User: The target is an acetyltransferase from Bacillus badius: MKEIAIIGGGGHSKVIQDIIQAGEQYKPVALLDDKYEALQQKGEFIFAPISDAVKLIEREVEFVVAVGNNRVRKRLAEKLAAERARFAVLIHPAAVISPSAVIEAGTVVMPGAVIQADTVIGRHAIINTAAVVEHDNRIEDFVHISPRAVLTGNVEAAEGAHIGAGAVVIPGKKIGPWSVVGAGSAVISDIPKEVTAAGTPARIIQPAQEGVRSKA

My starting design is a 94-residue minibinder: GPRLFRNDESDEEYEERKAAWREERGGPEQEEADEIADAIMMGIYAAEQALKDEPLKIRKAFVKAMRKALKKLRKKLPKVDYDSILNYLEGVLD

A model of the two together, with the target as the first chain:
């Protein structure tokens, strides 16, 4: 079994740990979170600040960034990649994935998720519990498809988009980068970049803010 | 099973594959069209906010004028997704 280090000790991390246990492909060896002030070893398991990740990279350990917030996940993933970290792909055994799908490093696929033919999923995405990603989707890096969301055929979700729980996107629509689709929404129009849209049908409810960057 | 790309692919190789996917979807010309569509959508949102307290007759006049402008624009910029914009525009009447 390959060794895996988990970045982040919050609620999303608990779900990631369950996937690792269910999959039997990885042995968890470390939990890295800045709530720990120094490296502590408990048996074969390490608790340490995130800065200690470099020590594990030298051991050929793979990483998963177990943080739900898309911008925080991107920031952490980029720091680790700069140190030449390698990233796991975690797929729960109860996920159903087409043999023609492509899934990039760092992505996590939760139980009950369905990923259909010719869909491409970028790096560090979250395909959450029972989400459905139909055929020919393009899911870019750091996208979060929330529980029970349904993306129908030929949907694009651009970098950092967050599709809320139970939302539905009709065929061929594009969700702009860093936009949020509210839970339960019905997307029948493209969503511009950096907005929040919600409702049935989805409408922009928070516009793009000039020059504003999201914070951790 | 599915294709998993967890090997020693360089960042340059990954960016090349992403560029190929973008080209398959229309490349830089389509990306520019998408930016124009975004700007139009934000304009409609702003107009909707300015008109939210106006009578339905005034909001209908705006939608009619915008629909006419979009028909003219379609001739000049055919890569923009006007069906998506028109769908959104109808919501101003709600």
């Amino acid at each position: 079994m390959k060794e895996i280090a988990i970045i982040g000790g919050g609620g999303h991390s608990k779900v990631i740990q369950d996937i690792i246990q269910a999959g039997e492909q990885y042995k968890p060896v470390a939990l890295l979170d800045d709530k720990y002030e120094a490296l502590q070893q408990k048996g074969e398991f390490i608790f340490a600040p995130i800065s200690d990740a470099v020590k594990l990279i030298e051991r050929e350990v793979e990483f998963v960034v177990a943080v739900g917030n898309n911008r925080v996940r991107k920031r952490l993933a980029e720091k680790l990649a700069a140190e030449r970290a390698r990233f796991a792909v975690l797929i729960h055994p109860a996920a159903v994935i087409s043999p023609s799908a492509v899934i990039e490093a760092g992505t996590v696929v939760m139980p009950g998720a369905v990923i259909q033919a010719d869909t491409v999923i970028g790096r560090h995405a979250i395909i959450n519990t029972a989400a459905v990603v139909e055929h020919d989707n393009r899911i870019e890096d750091f996208v979060h498809i929330s529980p029970r969301a349904v993306l129908t055929g030929n949907v694009e979700a651009a970098e950092g988009a967050h599709i809320g729980a139970g939302a539905v996107v009709i065929p061929g629509k594009k969700i702009g980068p860093w936009s949020v689709v509210g839970a339960g929404s019905a997307v029948i129009s493209d969503i511009p970049k950096e907005v929040t849209a919600a409702g049935t049908p989805a409408r922009i409810i928070q516009p793009a803010q000039e020059g504003v960057r999201s914070k951790a | 099973g599915p294709r998993l790309f967890r090997n020693d692919e360089s960042d340059e190789e990954y960016e090349e594959r992403k560029a190929a996917w973008r080209e398959e979807r229309g490349g830089p010309e389509q990306e520019e069209a998408d930016e124009i569509a975004d700007a139009i959508m934000m304009g409609i949102y702003a107009a909707e906010q300015a008109l939210k307290d106006e009578p339905l007759k005034i909001r209908k006049a705006f939608v009619k004028a915008m629909r006419k402008a979009l028909k003219k624009l379609r001739k000049k910029l055919p890569k923009v997704d006007y069906d998506s914009i028109l769908n959104y525009l109808e919501g101003v009447l709600d």

Where does it sit?

Advisor: It spans target strands and loops. The binder's opening loop lies along target I97 to E104, and helix 1 faces a charged patch including target R123, R138 and D141. Helices 2 and 4 meet the target between I188 and P207. All structures and outcomes here are computational predictions, unconfirmed by experiment.

User: What happens with P2->Q + R25->N + D34->W + S84->Y in the binder?

Advisor: Initially, P2 touches target I97, R25 and D34 form salt bridges with target E156 and K174 respectively, and S84 hydrogen-bonds to target S189 and D190. This candidate is predicted to be severely damaging. No reliable pose emerges, and no single swap can be blamed.

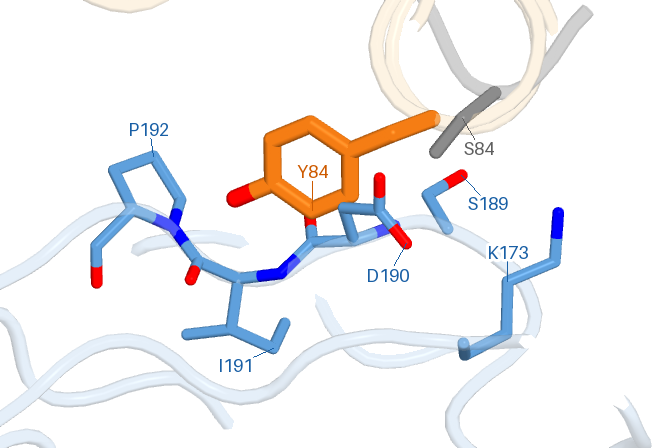
S84->Y is overlaid on the earlier pose near target S189, D190 and P192, with the old side chain gray, the new one orange and target residues blue. Throughout, dashed lines are the polar contacts of just the one model drawn; the text follows the consensus of the predictions, so the two can differ.

User: And N7->G + Q30->G + Y45->M?

Advisor: N7 and Q30 only graze target R86 and K174, while Y45 rests against target I204 and P207. The prediction is that these swaps are very damaging, leaving the binder's placement uncertain. Added glycine flexibility or the missing ring could be responsible.

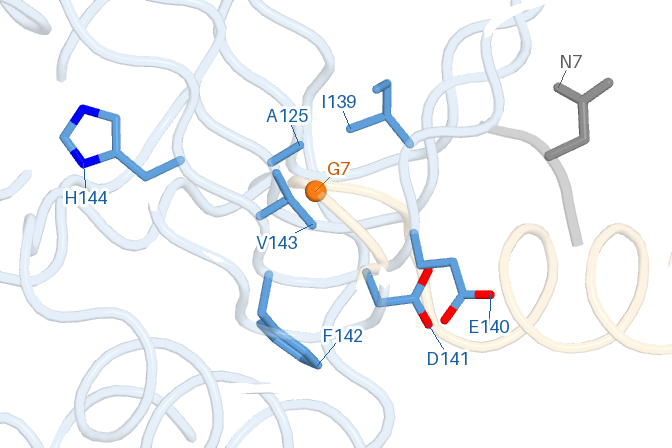
N7->G is superimposed on the earlier pose, with target E140, D141 and F142 drawn.

User: What about L4->F + W21->F + D34->E?

Advisor: L4 contacts target I103, W21 covers target E104 and V120, and D34 pairs with target K174. Although each keeps its chemical class, the combination is predicted to be highly damaging. Without a dependable pose, the contacts cannot explain why.

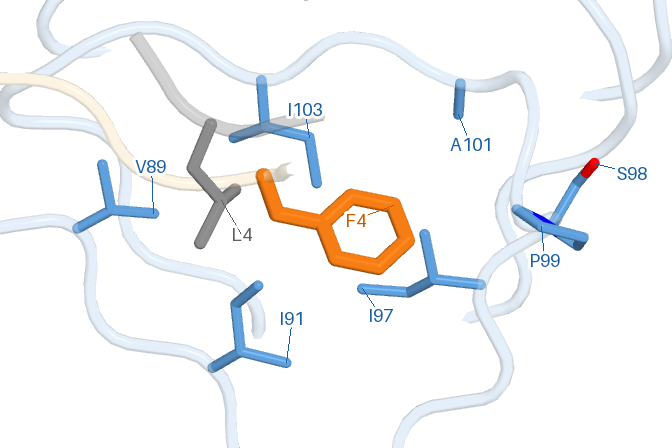
L4->F appears beside target V89, I97 and I103.

User: How does F5->I fare alone?

Advisor: F5, in the opening loop, lies against target V102 and E104 and shares a backbone hydrogen bond with target I103. Here isoleucine is predicted to be strongly damaging, with no trustworthy pose. The loop, as arranged in the starting design, may rely on that ring.

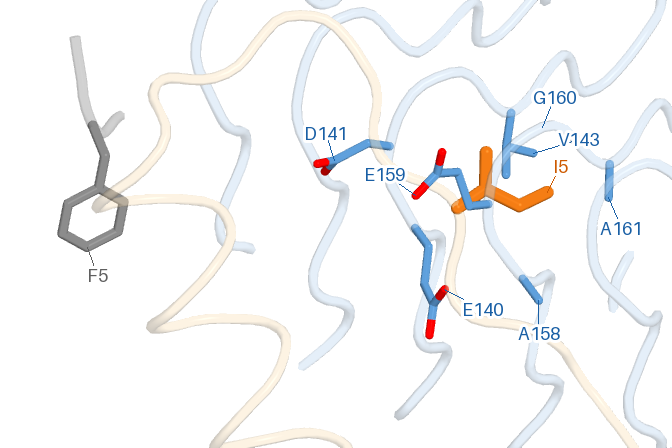
F5->I is laid onto the earlier pose, with target E140, D141 and V143 drawn.

User: What of E9->R + Y45->V + E48->L + S84->A?

Advisor: E9 pairs with target R123 near the like-charged target E104, and E48 pairs with target R203. Y45 meets target I204 and P207, and S84 meets target S189 and D190. The set is predicted to be badly damaging. Its placement is unresolved, though losing polar partners and a ring together plausibly contributes.

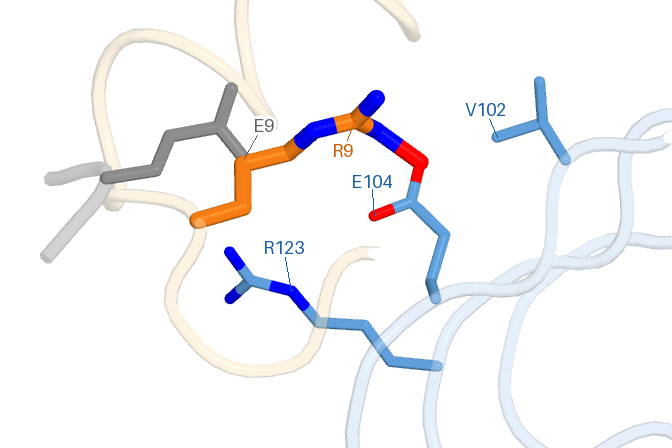
E9->R is shown with target V102, E104 and R123.

User: And L4->M + Y14->I + E48->N?

Advisor: L4 touches target I103 and E48 pairs with target R203. Y14 nestles among target E104, R123 and D141, hydrogen-bonding to R123 and D141. This candidate is predicted to be severely damaging and has no credible pose. Isoleucine lacks tyrosine's hydroxyl, which is one possible cause.

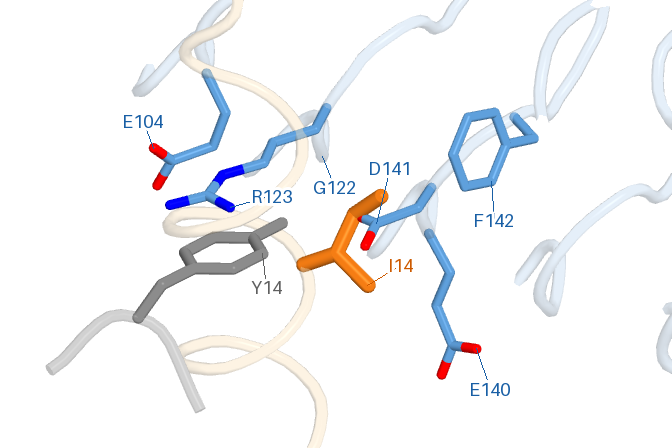
Y14->I is overlaid on the earlier pose near target E104, R123 and D141.

User: What does W21->Y + E24->K + Y45->W + D81->A do?

Advisor: W21 contacts target E104 and V120, E24 pairs with target R138, Y45 contacts target I204 and P207, and D81 sits near target D190. Together the swaps are predicted to be very damaging. No clear pose reveals the cause, and the starting design remains the baseline.

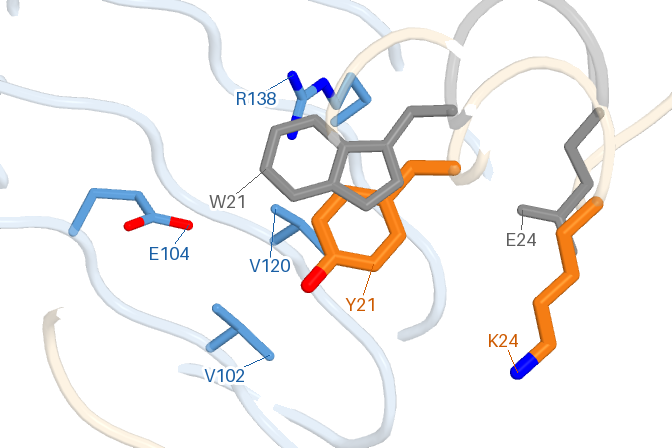
W21->Y + E24->K appears with target E104, V120 and R138.

User: How about L4->T + D38->S + N87->F?

Advisor: L4 touches target I103, D38 touches target P192 and hydrogen-bonds to the target K193 backbone, and N87 hydrogen-bonds to the target I188 backbone. This candidate is predicted to be advantageous, so all its swaps enter the baseline.

T4 makes a backbone hydrogen bond with target I103, while binder R3 loses its backbone pairing. S38 stays against target P192. On helix 4, F87 spreads across target I188, S189, P201 and R203. Burying that surface probably helps, although the swaps are not separated here.

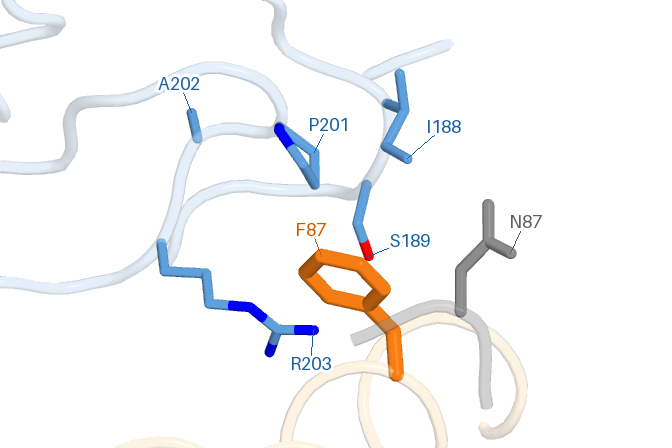
N87->F is shown among target I188, S189, P201 and R203.

User: From that baseline, what about Y45->D?

Advisor: Y45, on helix 2, now covers target I204, I205 and P207 and hydrogen-bonds to the I205 backbone. Aspartate is predicted to be highly damaging. It reaches only target I204, and binder F87 loses its backbone hydrogen bond to target R203. A short, charged side chain likely suits this nonpolar patch poorly, and Y45 stays.

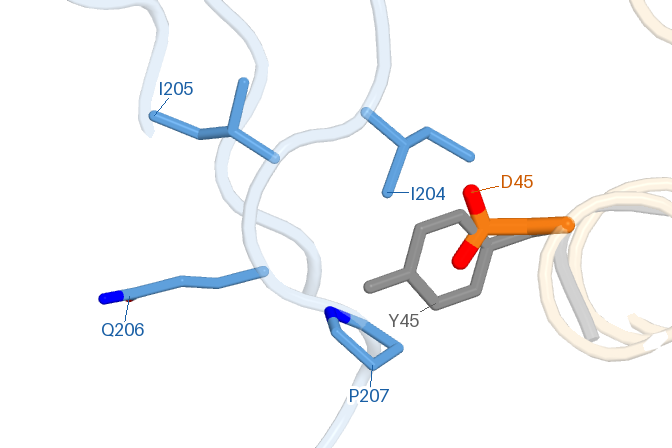
Y45->D appears beside target I204, I205 and P207.

User: And D81->N?

Advisor: D81, in a binder loop, holds its negative charge close to target D190. The swap is predicted to be advantageous and joins the baseline. N81 hydrogen-bonds to target D190, so a neutral amide of similar size apparently turns repulsion into attraction. Elsewhere, binder E24 and R25 gain contact with target R138, and binder S38 hydrogen-bonds to the target K193 backbone.

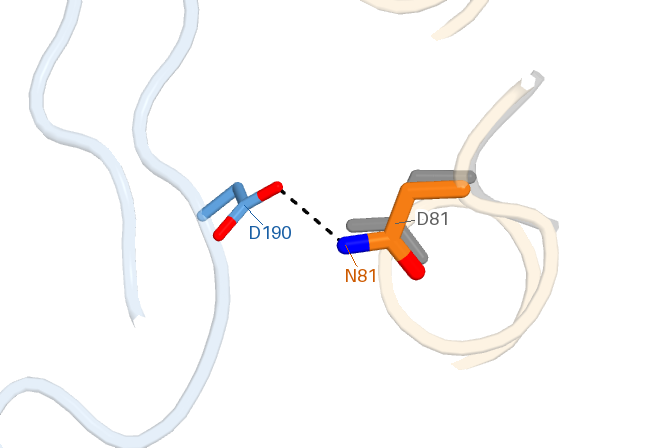
D81->N is shown with target D190.

User: What happens with F5->I + E9->S + E31->D + E35->D?

Advisor: In this baseline, F5 only brushes target V89 and I103. E9 lies near the like-charged target E104, E31 has no lasting partner, and E35 pairs with target K193. The combination is predicted to be advantageous and becomes the baseline.

I5 settles against target V89 and I91, S9 skims target R123, D31 remains free, and D35 keeps the salt bridge. Binder R6 gains packing with target V102, and binder N7 with target V89 and A105, though binder E24 loses its bridge to target R138.

F5->I alone is predicted to be strongly damaging in the starting design, so context matters. The loop's altered contacts may now suit isoleucine, or accompanying changes, such as removing E9's charge, may compensate.

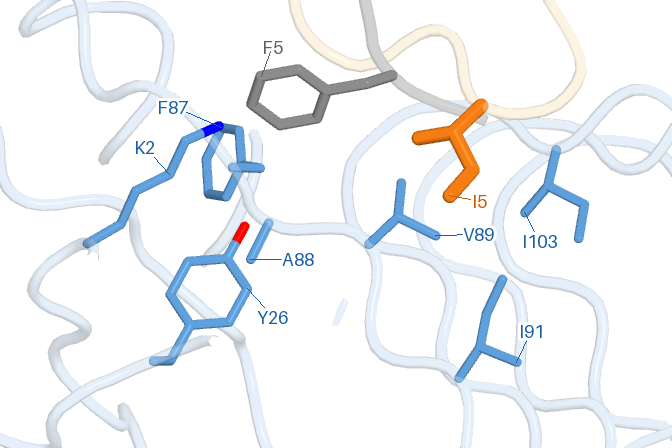
F5->I appears among target V89, I91 and I103.

User: How does R22->E fare?

Advisor: R22, on helix 1, forms a salt bridge with target E140. Reversing its charge is predicted to be damaging, so arginine stays. E22 finds no stable partner, and binder Y14 loses its hydrogen bond to the target R123 backbone. The acidic partner presumably favors a positive side chain.

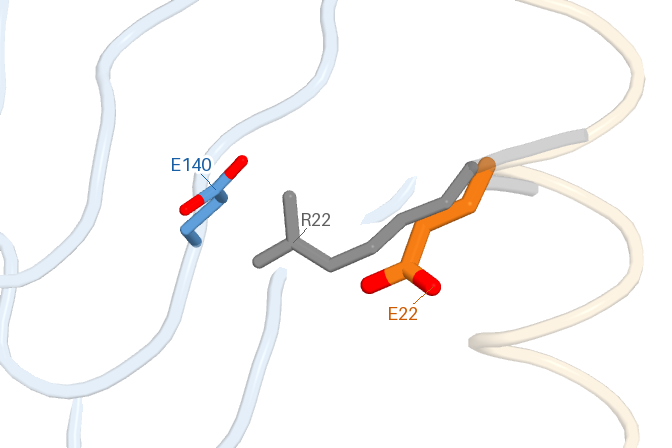
R22->E is shown with target E140.

User: What about S10->T?

Advisor: S10, a loop residue, makes only glancing contact with target R123. Threonine is predicted to be tolerated, with essentially no change, and the baseline keeps serine. T10 touches just as lightly, suggesting that its extra methyl has little to engage.

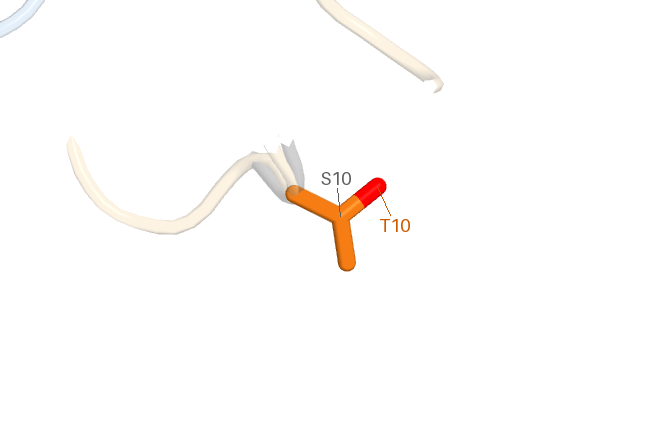
S10->T is shown with no target residue near enough to draw.

User: And R25->E?

Advisor: R25, on helix 1, pairs with target E156 but lies near the positive target K174. This reversal is predicted to be damaging and is not kept. E25 bridges to target R138 instead, while binder W21 shifts from target E140 and E156 to E104 and V120, and binder N7 leaves target V89. The new bridge seemingly fails to repay those changes.

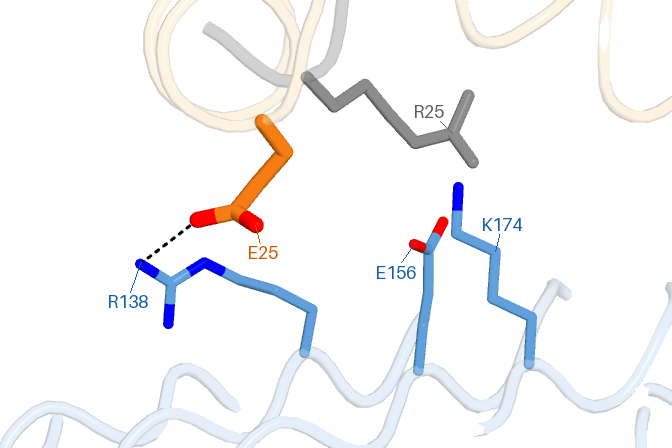
R25->E appears with target R138, E156 and K174.

User: What does F87->L do?

Advisor: Binder F87 lies across target I188, S189, P201 and R203. Leucine is predicted to be damaging, so phenylalanine remains. L87 retains only target I188. Binder E48 and Y88 pick up target R203, but binder Y45 loses target I205. Hydrophobicity alone seems insufficient here, and the ring's breadth probably matters.

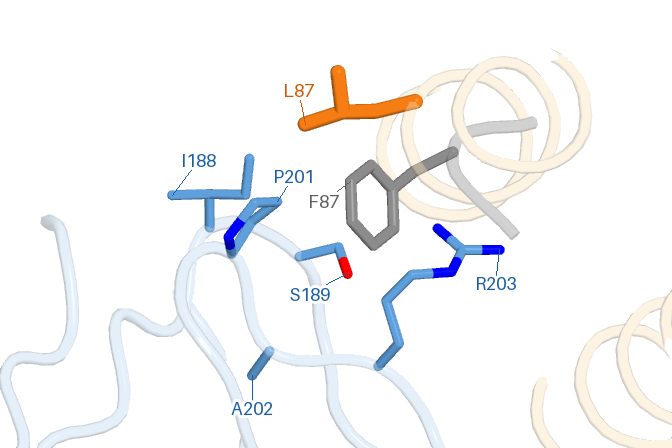
F87->L is shown among target I188, S189, P201 and R203.

User: Which design is best overall?

Advisor: The baseline carrying L4->T + F5->I + E9->S + E31->D + E35->D + D38->S + D81->N + N87->F. Together these swaps are predicted to be strongly advantageous over the start, with a confidently modelled interface.

Its sequence is: GPRTIRNDSSDEEYEERKAAWREERGGPEQDEADDIASAIMMGIYAAEQALKDEPLKIRKAFVKAMRKALKKLRKKLPKVNYDSILFYLEGVLD

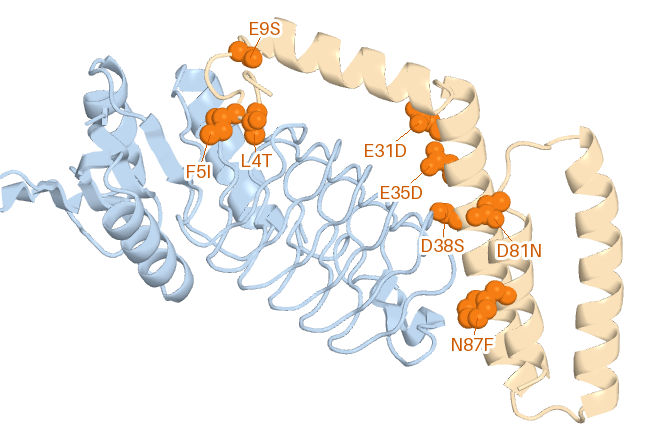
The final complex shows the target in pale blue and the binder in pale orange, with side chains that differ from the start as orange spheres.

User: What does this target want from a binder?

Advisor: The predictions favor aromatic rings at binder Y45, over target I204, I205 and P207, and at binder F87, over target I188 and P201. Beside target D190, they prefer a neutral hydrogen-bonding group, as in binder N81. Along helix 1, they favor positive R22 and R25 facing target E140 and E156.

The modelled interface also uses binder Y14 against target R123 and D141, backbone pairing between the opening loop and target I103, and binder I5 against target V89 and I91, though their separate benefits are unproven.

The predictions argue against acidic side chains at binder positions 22, 25, 45 and 81, against shrinking F87 to leucine, and against assuming that a loop swap behaves alike in every baseline.